Designing a minibinder against a squalene cyclase domain

Arginine and aromatic side chains make different demands on a binding partner. One carries a charge that needs water or a polar neighbour, while the other offers a broad face for nonpolar packing. The site considered here, on a bacterial squalene cyclase C-terminal domain-containing protein, mixes the two, so a 74-residue minibinder had to accommodate both at once. All structures and outcomes below were computed, and none was measured in an experiment.

Target sequence: MINVLEGLLEYERATGGTPQSREARKSGEEYLLKRKLFRRLSTGEPADERFLSFLHPNRWRYDVLRALDYFRSSAMLTGANPDPRLGEAVNHIRSRRLEDGTWSLDWRLPGRVWFEVDDGPGKPSRWVTLRAFRVLRWWET

Starting binder sequence: QERIVLPAIPGVRGPVKSQRVYRVGNAYIVVVFTEEDDDPRAVLGLFNLKNLSRAEMDRFVDIADAAEAKYGLQ

Modelled complex:
């Protein structure tokens, strides 16, 4: 889902999109917003603990930081105000901030990377930290 | 922008043509301009992101976003 939304946003940014692509993107956004990015509709419980963990690069994996960066980018394109249903996910980001103001990498997908991206799981991550900075700046401004 | 000795920047694959260094508190953003198979590239390096004030964090994000937009980074 999130990779489709990211692709639709890029298409819309590059070309203006179509009525159909814009409608599909709005529908996918509402799917995530109804779930507050990480909750089951039926129970209100977190659907998967991995959605609340941070990895980089994401590749095909979903987490709330990836979703928040998508909604930030979408709002920058459309001028929309941040949706309050993102607030719990943002509070989760804040709760994971280390005492030194950085965020750690929780895990890394196996596989080849083109360059070293971080120092490894359980250690401060420059890229997770930048992504968190972007989201918090957007939310709190 | 001051010149400093930096660690190697991951993701640089070809000869380095130039670089630009931006300092924010103790943090650095470096844009490395390189060439891969005669194709110009720009790679972003991030260093020492600890203990930034809110104003420093905001400025760090501004510089990173501007570099990404200007040079097509990532």
């Amino acid at each position: 889902m999130i990779n489709v939304l990211e692709g639709l946003l890029e298409y819309e940014r590059a070309t203006g999109g179509t009525p159909q692509s814009r409608e599909a993107r709005k529908s996918g956004e509402e799917y995530l917003l109804k779930r507050k990015l990480f909750r089951r509709l039926s129970t209100g419980e977190p659907a998967d603990e991995r959605f609340l963990s941070f990895l980089h690069p994401n590749r095909w994996r979903y987490d709330v930081l990836r979703a928040l960066d998508y909604f930030r980018s979408s709002a920058m394109l459309t001028g929309a105000n941040p949706d309050p249903r993102l607030g719990e996910a943002v509070n989760h980001i804040r709760s994971r901030r280390l005492e030194d103001g950085t965020w750690s990498l929780d895990w890394r997908l196996p596989g080849r990377v083109w360059f070293e991206v971080d120092d490894g799981p359980g250690k401060p991550s420059r890229w997770v930290t930048l992504r968190a900075f972007r989201v918090l700046r957007w939310w709190e401004t | 922008q001051e010149r400093i000795v930096l660690p190697a920047i991951p993701g640089v694959r070809g000869p380095v043509k130039s670089q630009r260094v931006y300092r924010v508190g103790n943090a650095y953003i470096v844009v490395v301009f390189t060439e891969e198979d005669d194709d110009p590239r720009a790679v972003l390096g991030l260093f020492n992101l600890k203990n930034l004030s809110r104003a420093e964090m905001d400025r760090f994000v501004d510089i990173a976003d501007a570099a990404e937009a200007k040079y097509g980074l990532q």

In the starting model, the binder's helix lay against target residues L130, F133, R134 and R137, while its third strand and the following loop reached R126, W127 and D100. A script chose the edits. Each candidate was built from, and compared with, the best design so far, called the baseline.

1. E68D shortened an acidic residue in the binder's helix that formed a salt bridge with the target's R134. The edit was predicted to be neutral, and the baseline stayed. Aspartate kept the bridge, which suggests that this position had some freedom in how far its carboxylate reached.

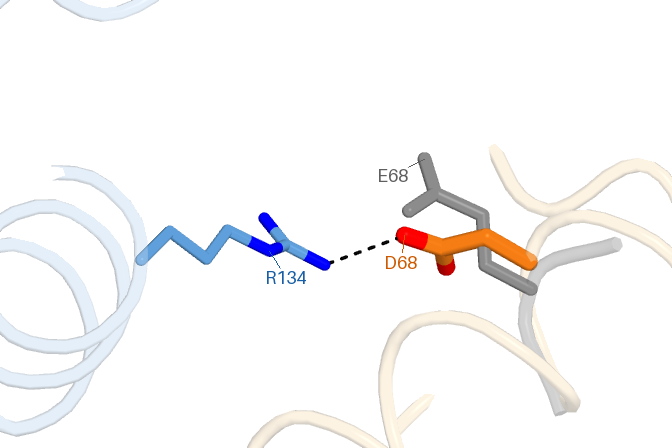
E68D beside target R134, with the old side chain in gray, the new one in orange and the target in blue. Here and below, any dashes link polar atoms that lie close in one sampled model; the text follows the consensus of the predictions, so the two can differ.

2. F60W enlarged a helix aromatic that packed against target L130 and F133. This candidate was a poorer predicted binder, and the model could not place it with confidence. Tryptophan is longer than phenylalanine and carries a polar NH, so it may have fitted this nonpolar patch less well.

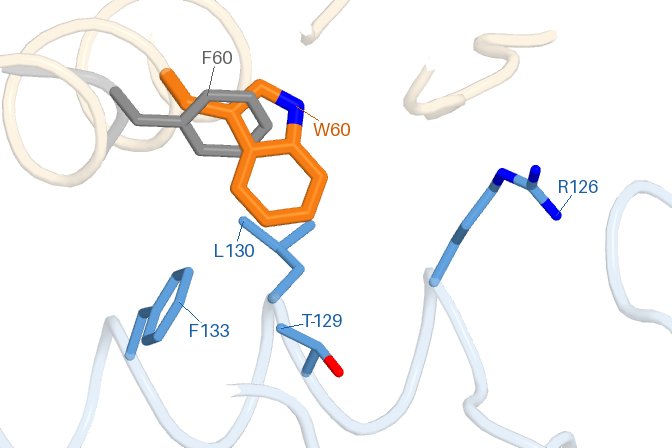
F60W with target R126, T129, L130 and F133.

3. L46F/N51D/V61F changed a strand, a loop and the helix. Binder L46 had rested on target R126, W127 and L130, N51 had made a backbone hydrogen bond with D100, and V61 had touched F133, R134 and R137. Together the edits were predicted to impair binding severely, and no reliable pose emerged. The new rings could have crowded the interface, and the new aspartate could have repelled D100, but these effects could not be separated.

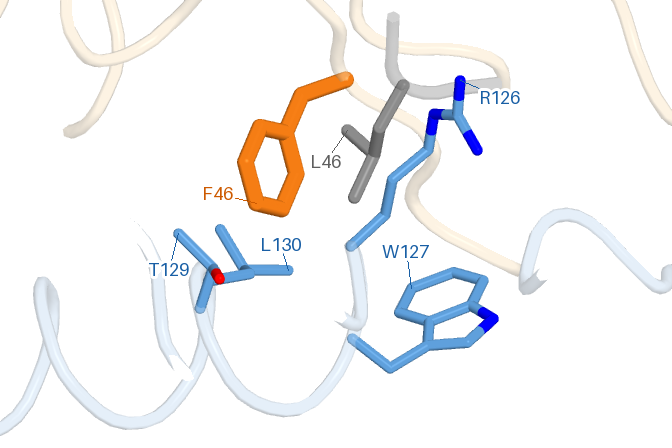
L46F with target R126, W127, T129 and L130.

4. R13F/D58E/D65W altered a binder loop residue with no steady contact and two helix acids. D58 had packed against and hydrogen-bonded to target R137, while D65 had formed salt bridges with R72 and R134. By the model, the candidate was far less likely to bind, and its position was uncertain. Putting a bulky, neutral ring where a carboxylate had met arginines was a plausible cause, though the other edits may have contributed.

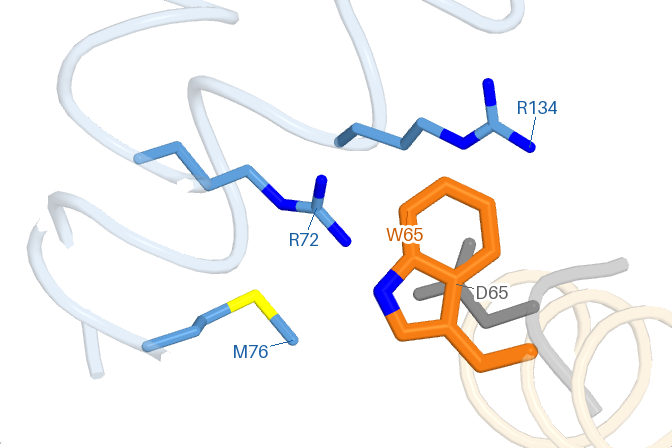
D65W laid onto the baseline pose, with target R72, M76 and R134.

5. V61W, on its own, replaced the helix valine nestled among target F133, R134 and R137. It was predicted to destabilize the complex greatly, leaving no trustworthy binding geometry. Valine sat in the middle of the helix's contact face, where a large ring would probably hold the two proteins apart. The same crowding could have affected the phenylalanine in candidate 3.

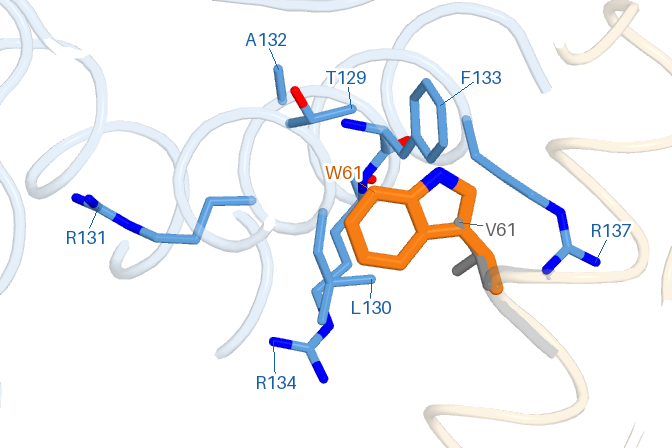
V61W laid onto the baseline pose, with target residues including L130, F133, R134 and R137.

6. N51Q/D65F/E68L lengthened the binder loop residue beside target D100 and made two helix acids nonpolar. Both acids had paired with R134, and D65 also with R72. The combination was predicted to be deleterious, and the model settled on no clear pose. Depriving R134 of its acidic partners seemed a likely cost, although N51Q was never assessed alone.

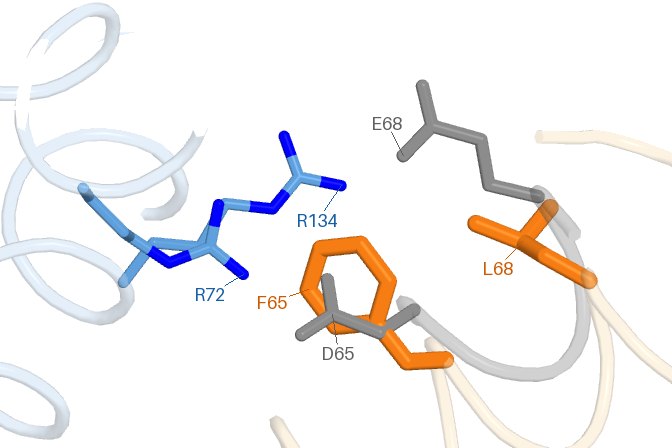
D65F/E68L laid onto the baseline pose, with target R72 and R134.

7. A64G removed the methyl group through which this binder helix position touched target L130. The result was a poorer predicted binder with an unresolved placement. Glycine offers no side chain for packing and tends to loosen helices, and either effect could explain the loss.

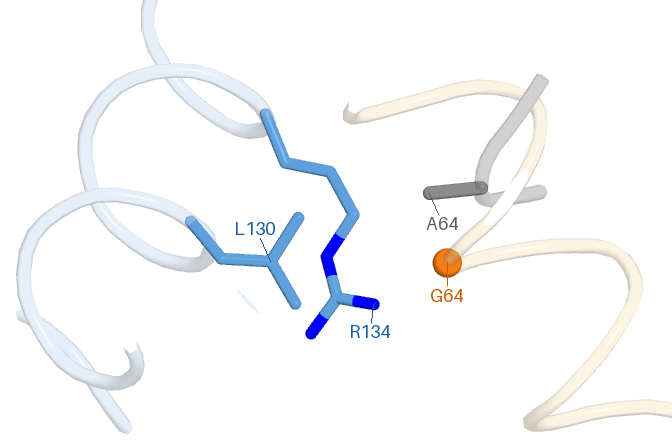
A64G with target L130 and R134.

8. G11A/F47N/R54Y changed two binder residues at the fringe of the interface and one charged contact. G11 had grazed target F115, F47 had brushed R126, and R54 had formed a salt bridge with E140. The model made this candidate much less likely to bind and gave it no dependable pose. Tyrosine could not replace the charge pair, but constraining the loop glycine or removing the strand aromatic might have mattered as much or more.

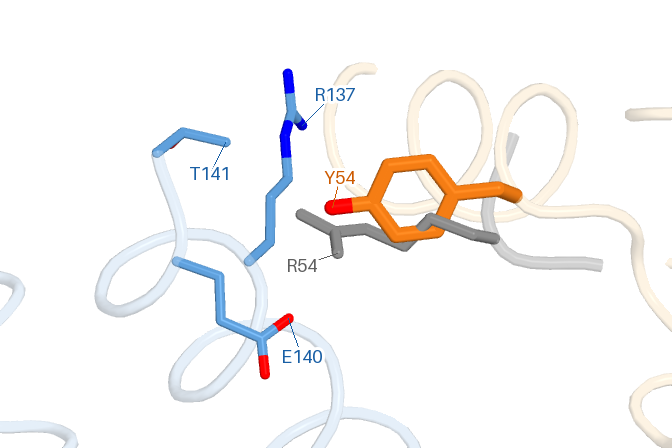
R54Y with target R137, E140 and T141.

9. M57L exchanged a flexible helix methionine, which lay against target F133, for a branched side chain. The edit was predicted to impair binding, and the arrangement of the complex became doubtful. Both residues are nonpolar, so shape was the likelier issue: leucine's fork may have sat less comfortably against the ring.

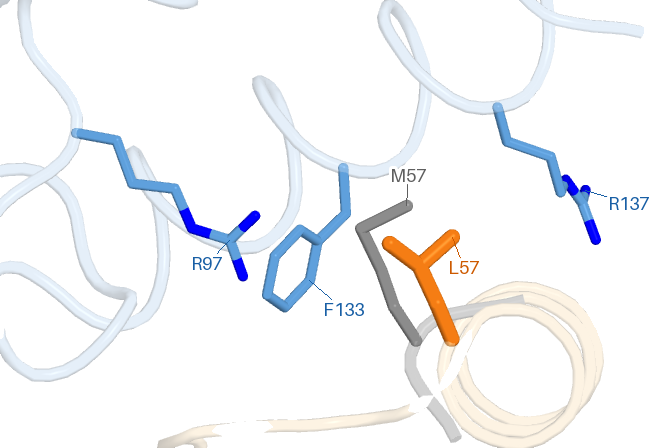
M57L with target R97, F133 and R137.

10. G45A added a methyl group in the binder's third strand, where glycine had no steady contact with the target. This was predicted to be beneficial, and the candidate became the baseline. The alanine made only glancing contact with target E116, which hardly explained the gain. It may instead have stiffened the strand between L44 and L46, both of which packed on the target.

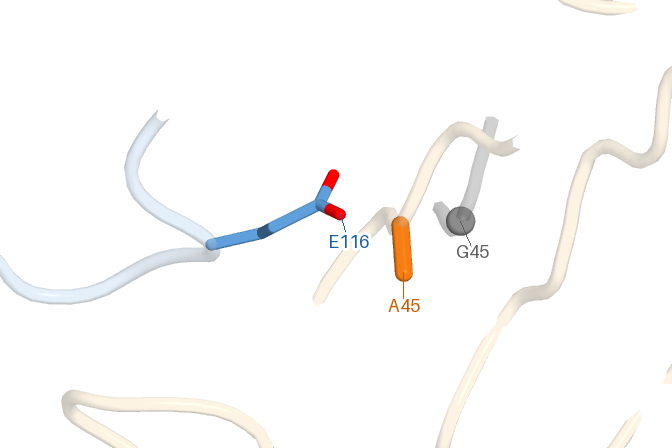
G45A with target E116.

11. R13K/V43R/V61I came next. In the baseline, binder R13 lay near the like charge of target R112, V43 in the third strand packed on F115, and V61 touched F133, R134 and R137. The candidate was a better predicted binder, and all three edits were carried forward. K13 had no steady target contact, R43 lay against W114, and I61 kept valine's partners. Relief of repulsion, arginine packing on an aromatic ring and a slightly fuller fit at position 61 were all possible contributors. The gain came despite the loss of binder R54's bridge to E140 and of D58's packing on R137.

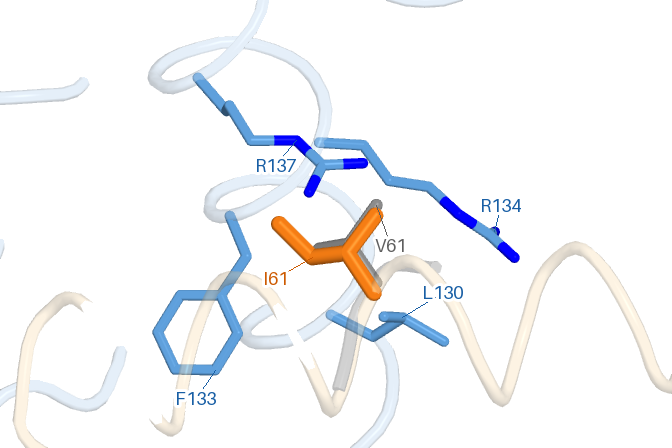
V61I with target L130, F133, R134 and R137.

12. A45I/L46W/K50L enlarged two neighbouring strand residues and removed a loop charge. Binder A45 now packed on target F115, and K50 on D100. L46 touched R126, W127 and L130 and had a backbone hydrogen bond to R126. The set was predicted to be strongly deleterious, with no convincing pose. As in candidate 3, a ring at position 46 may have been too bulky, but here too it had company.

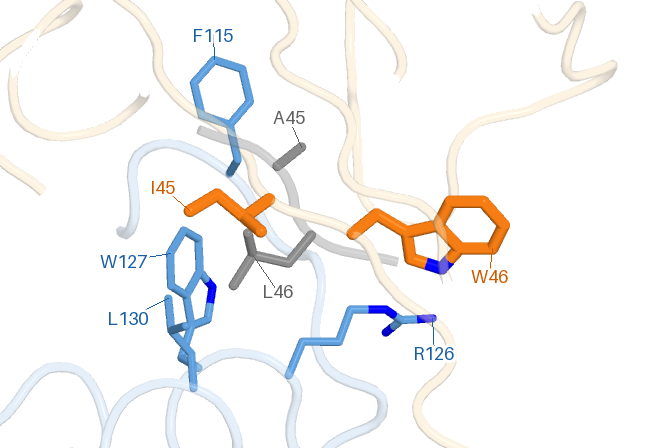
A45I/L46W with target F115, R126, W127 and L130.

13. V12I/E36I/K50S edited binder residues that had packed on target W114, hydrogen-bonded to W114 and packed on D100, respectively. Predicted binding was essentially unchanged, so the edits were not kept. I12 only skimmed F115, I36 had no lasting contact, and S50 still lay against D100. Unless the effects cancelled, neither the W114 contacts nor the charge at position 50 was essential.

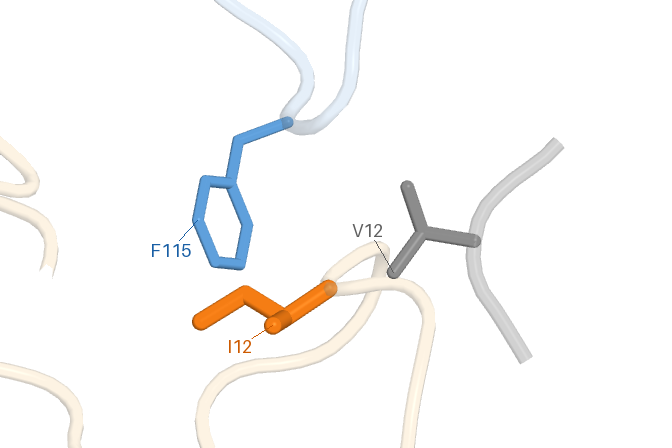
V12I with target F115, the baseline binder laid onto the new pose.

14. P10H/T34L/R43F replaced a binder loop proline that lightly touched target E116 and two strand residues that packed on W114. The candidate was about as likely to bind as the baseline, by the model, and was set aside. H10 made a backbone hydrogen bond with F115, L34 lost steady contact, and F43 packed on F115. This edge of the site appeared to accept several arrangements, and the new hydrogen bond brought no net gain.

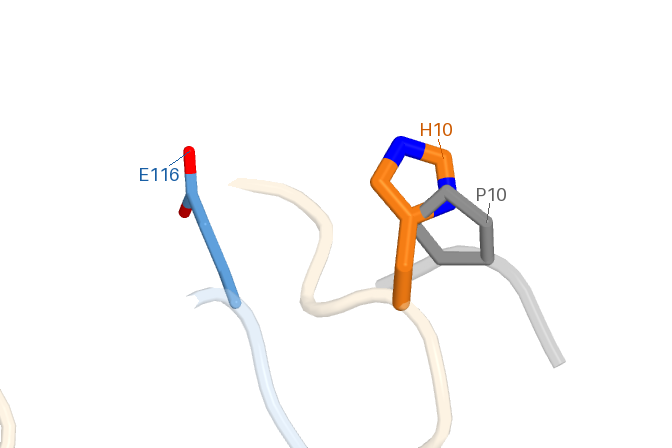
P10H with target E116.

15. F47K put a charge in the third strand, in place of a ring that had only faint contact with target F115 and R126. It was predicted to destabilize the complex markedly. The binder shifted, K47 found no steady partner, and binder I9 lost its packing on F115, although D65 gained a salt bridge with R137. F47's slight contacts did not account for so large an effect. It may have supported the binder's own fold, which would also fit the F47N result in candidate 8.

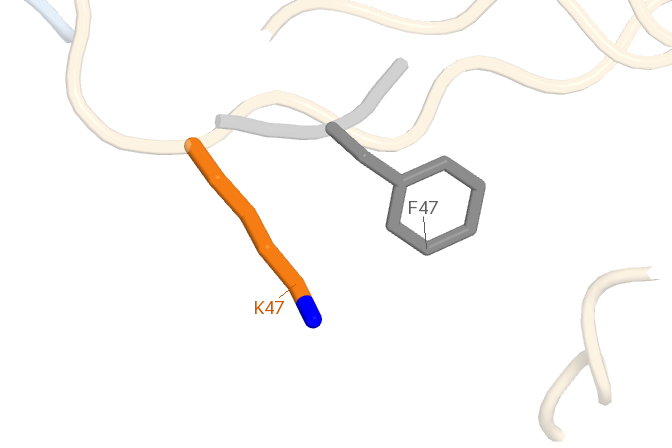
F47K, with the baseline binder laid onto the new pose and no target residue close enough to draw.

16. L6W/L44F/D65Y introduced aromatics in a loop, a strand and the helix. Binder L6 had packed on target F115, L44 had packed on W127, and D65 had paired with R134. This was a far poorer predicted binder, and the model could not locate it reliably. Every candidate with an aromatic at position 65 had fared poorly, consistent with a preference for an acid there, though each carried other edits.

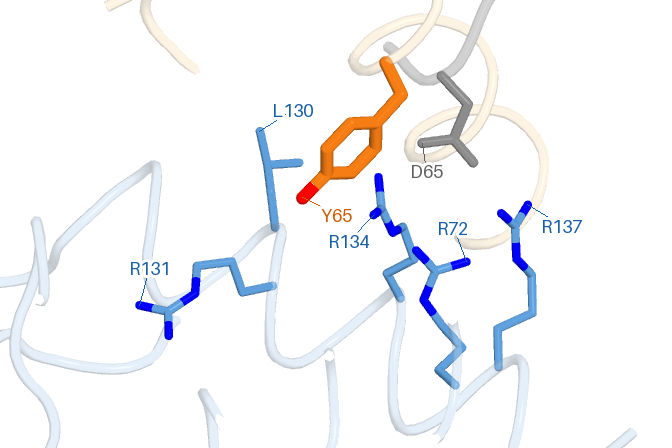
D65Y with target residues including R72, R134 and R137.

17. V32L/M57Q/A67L changed a strand valine touching target W114, the helix methionine on F133, and a helix alanine with no steady contact. The combination was predicted to improve binding and became the new baseline. Q57 still packed on F133, while neither leucine held a target contact. Elsewhere, binder R54 regained its bridge to E140, and D58 packed on R137 again. Glutamine, unbranched near the backbone like methionine, may have suited the ring and its polar surroundings, but the leucines could also have helped from within the binder.

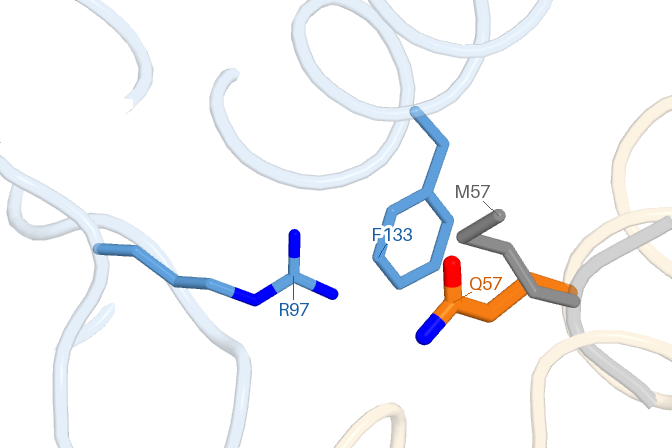
M57Q with target R97 and F133.

18. Q57L swapped that glutamine on target F133 for leucine. By the model, the candidate was less likely to bind, and the baseline stood. Leucine still touched F133, but the R54 bridge to E140 and the D58 packing on R137 disappeared. Having now lost to both methionine and glutamine, leucine probably had a less suitable shape for seating this part of the helix.

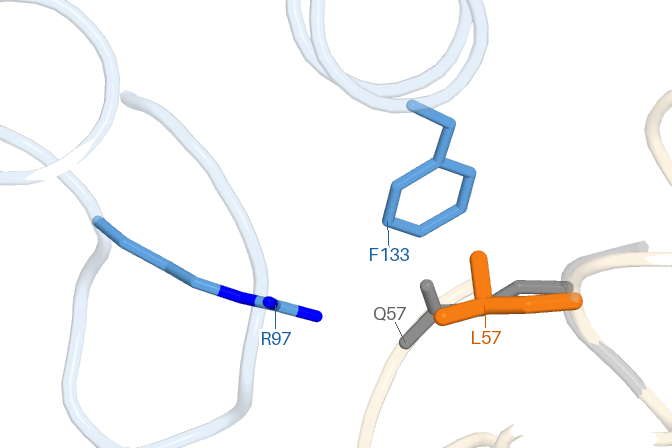
Q57L with target R97 and F133.

Candidate 17 was the best design overall. It carried R13K/V32L/V43R/G45A/M57Q/V61I/A67L and was a far better predicted binder than the start, with a confidently modelled interface.

Final binder sequence: QERIVLPAIPGVKGPVKSQRVYRVGNAYIVVLFTEEDDDPRARLALFNLKNLSRAEQDRFIDIADALEAKYGLQ

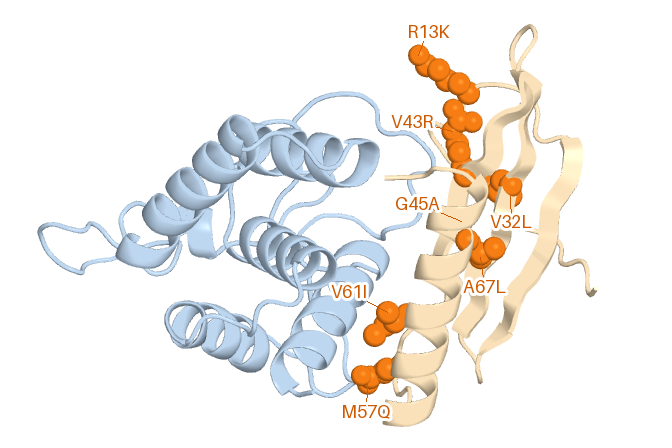
The final complex, with the target in pale blue, the binder in pale orange and side chains that differ from the start as orange spheres.

For this target, the predictions favored a closely fitted nonpolar centre. Binder L44 and L46 covered target W127 and its neighbours, L49 met R126 and T129, F60 and A64 met L130, and L52, Q57 and I61 met F133. Position 61 suited valine or isoleucine, and position 57 a long, flexible glutamine or methionine. Alanine was preferred to glycine at 45 and 64, and phenylalanine was worth keeping at 47 despite its slight contact.

Around that centre, the favored designs matched the target's polar groups. Binder D58 and D62 faced R137, D65 and either acid at 68 faced R134, R54 faced E140, and the backbone of N51 bonded to D100. The edge near W114 and F115 seemed more forgiving. The clearest things the predictions argued against were tryptophan at 60 or 61, leucine at 57, glycine at 64 and lysine at 47. Aromatics at 46 or 65 also looked unfavorable, though that evidence came only from combined edits.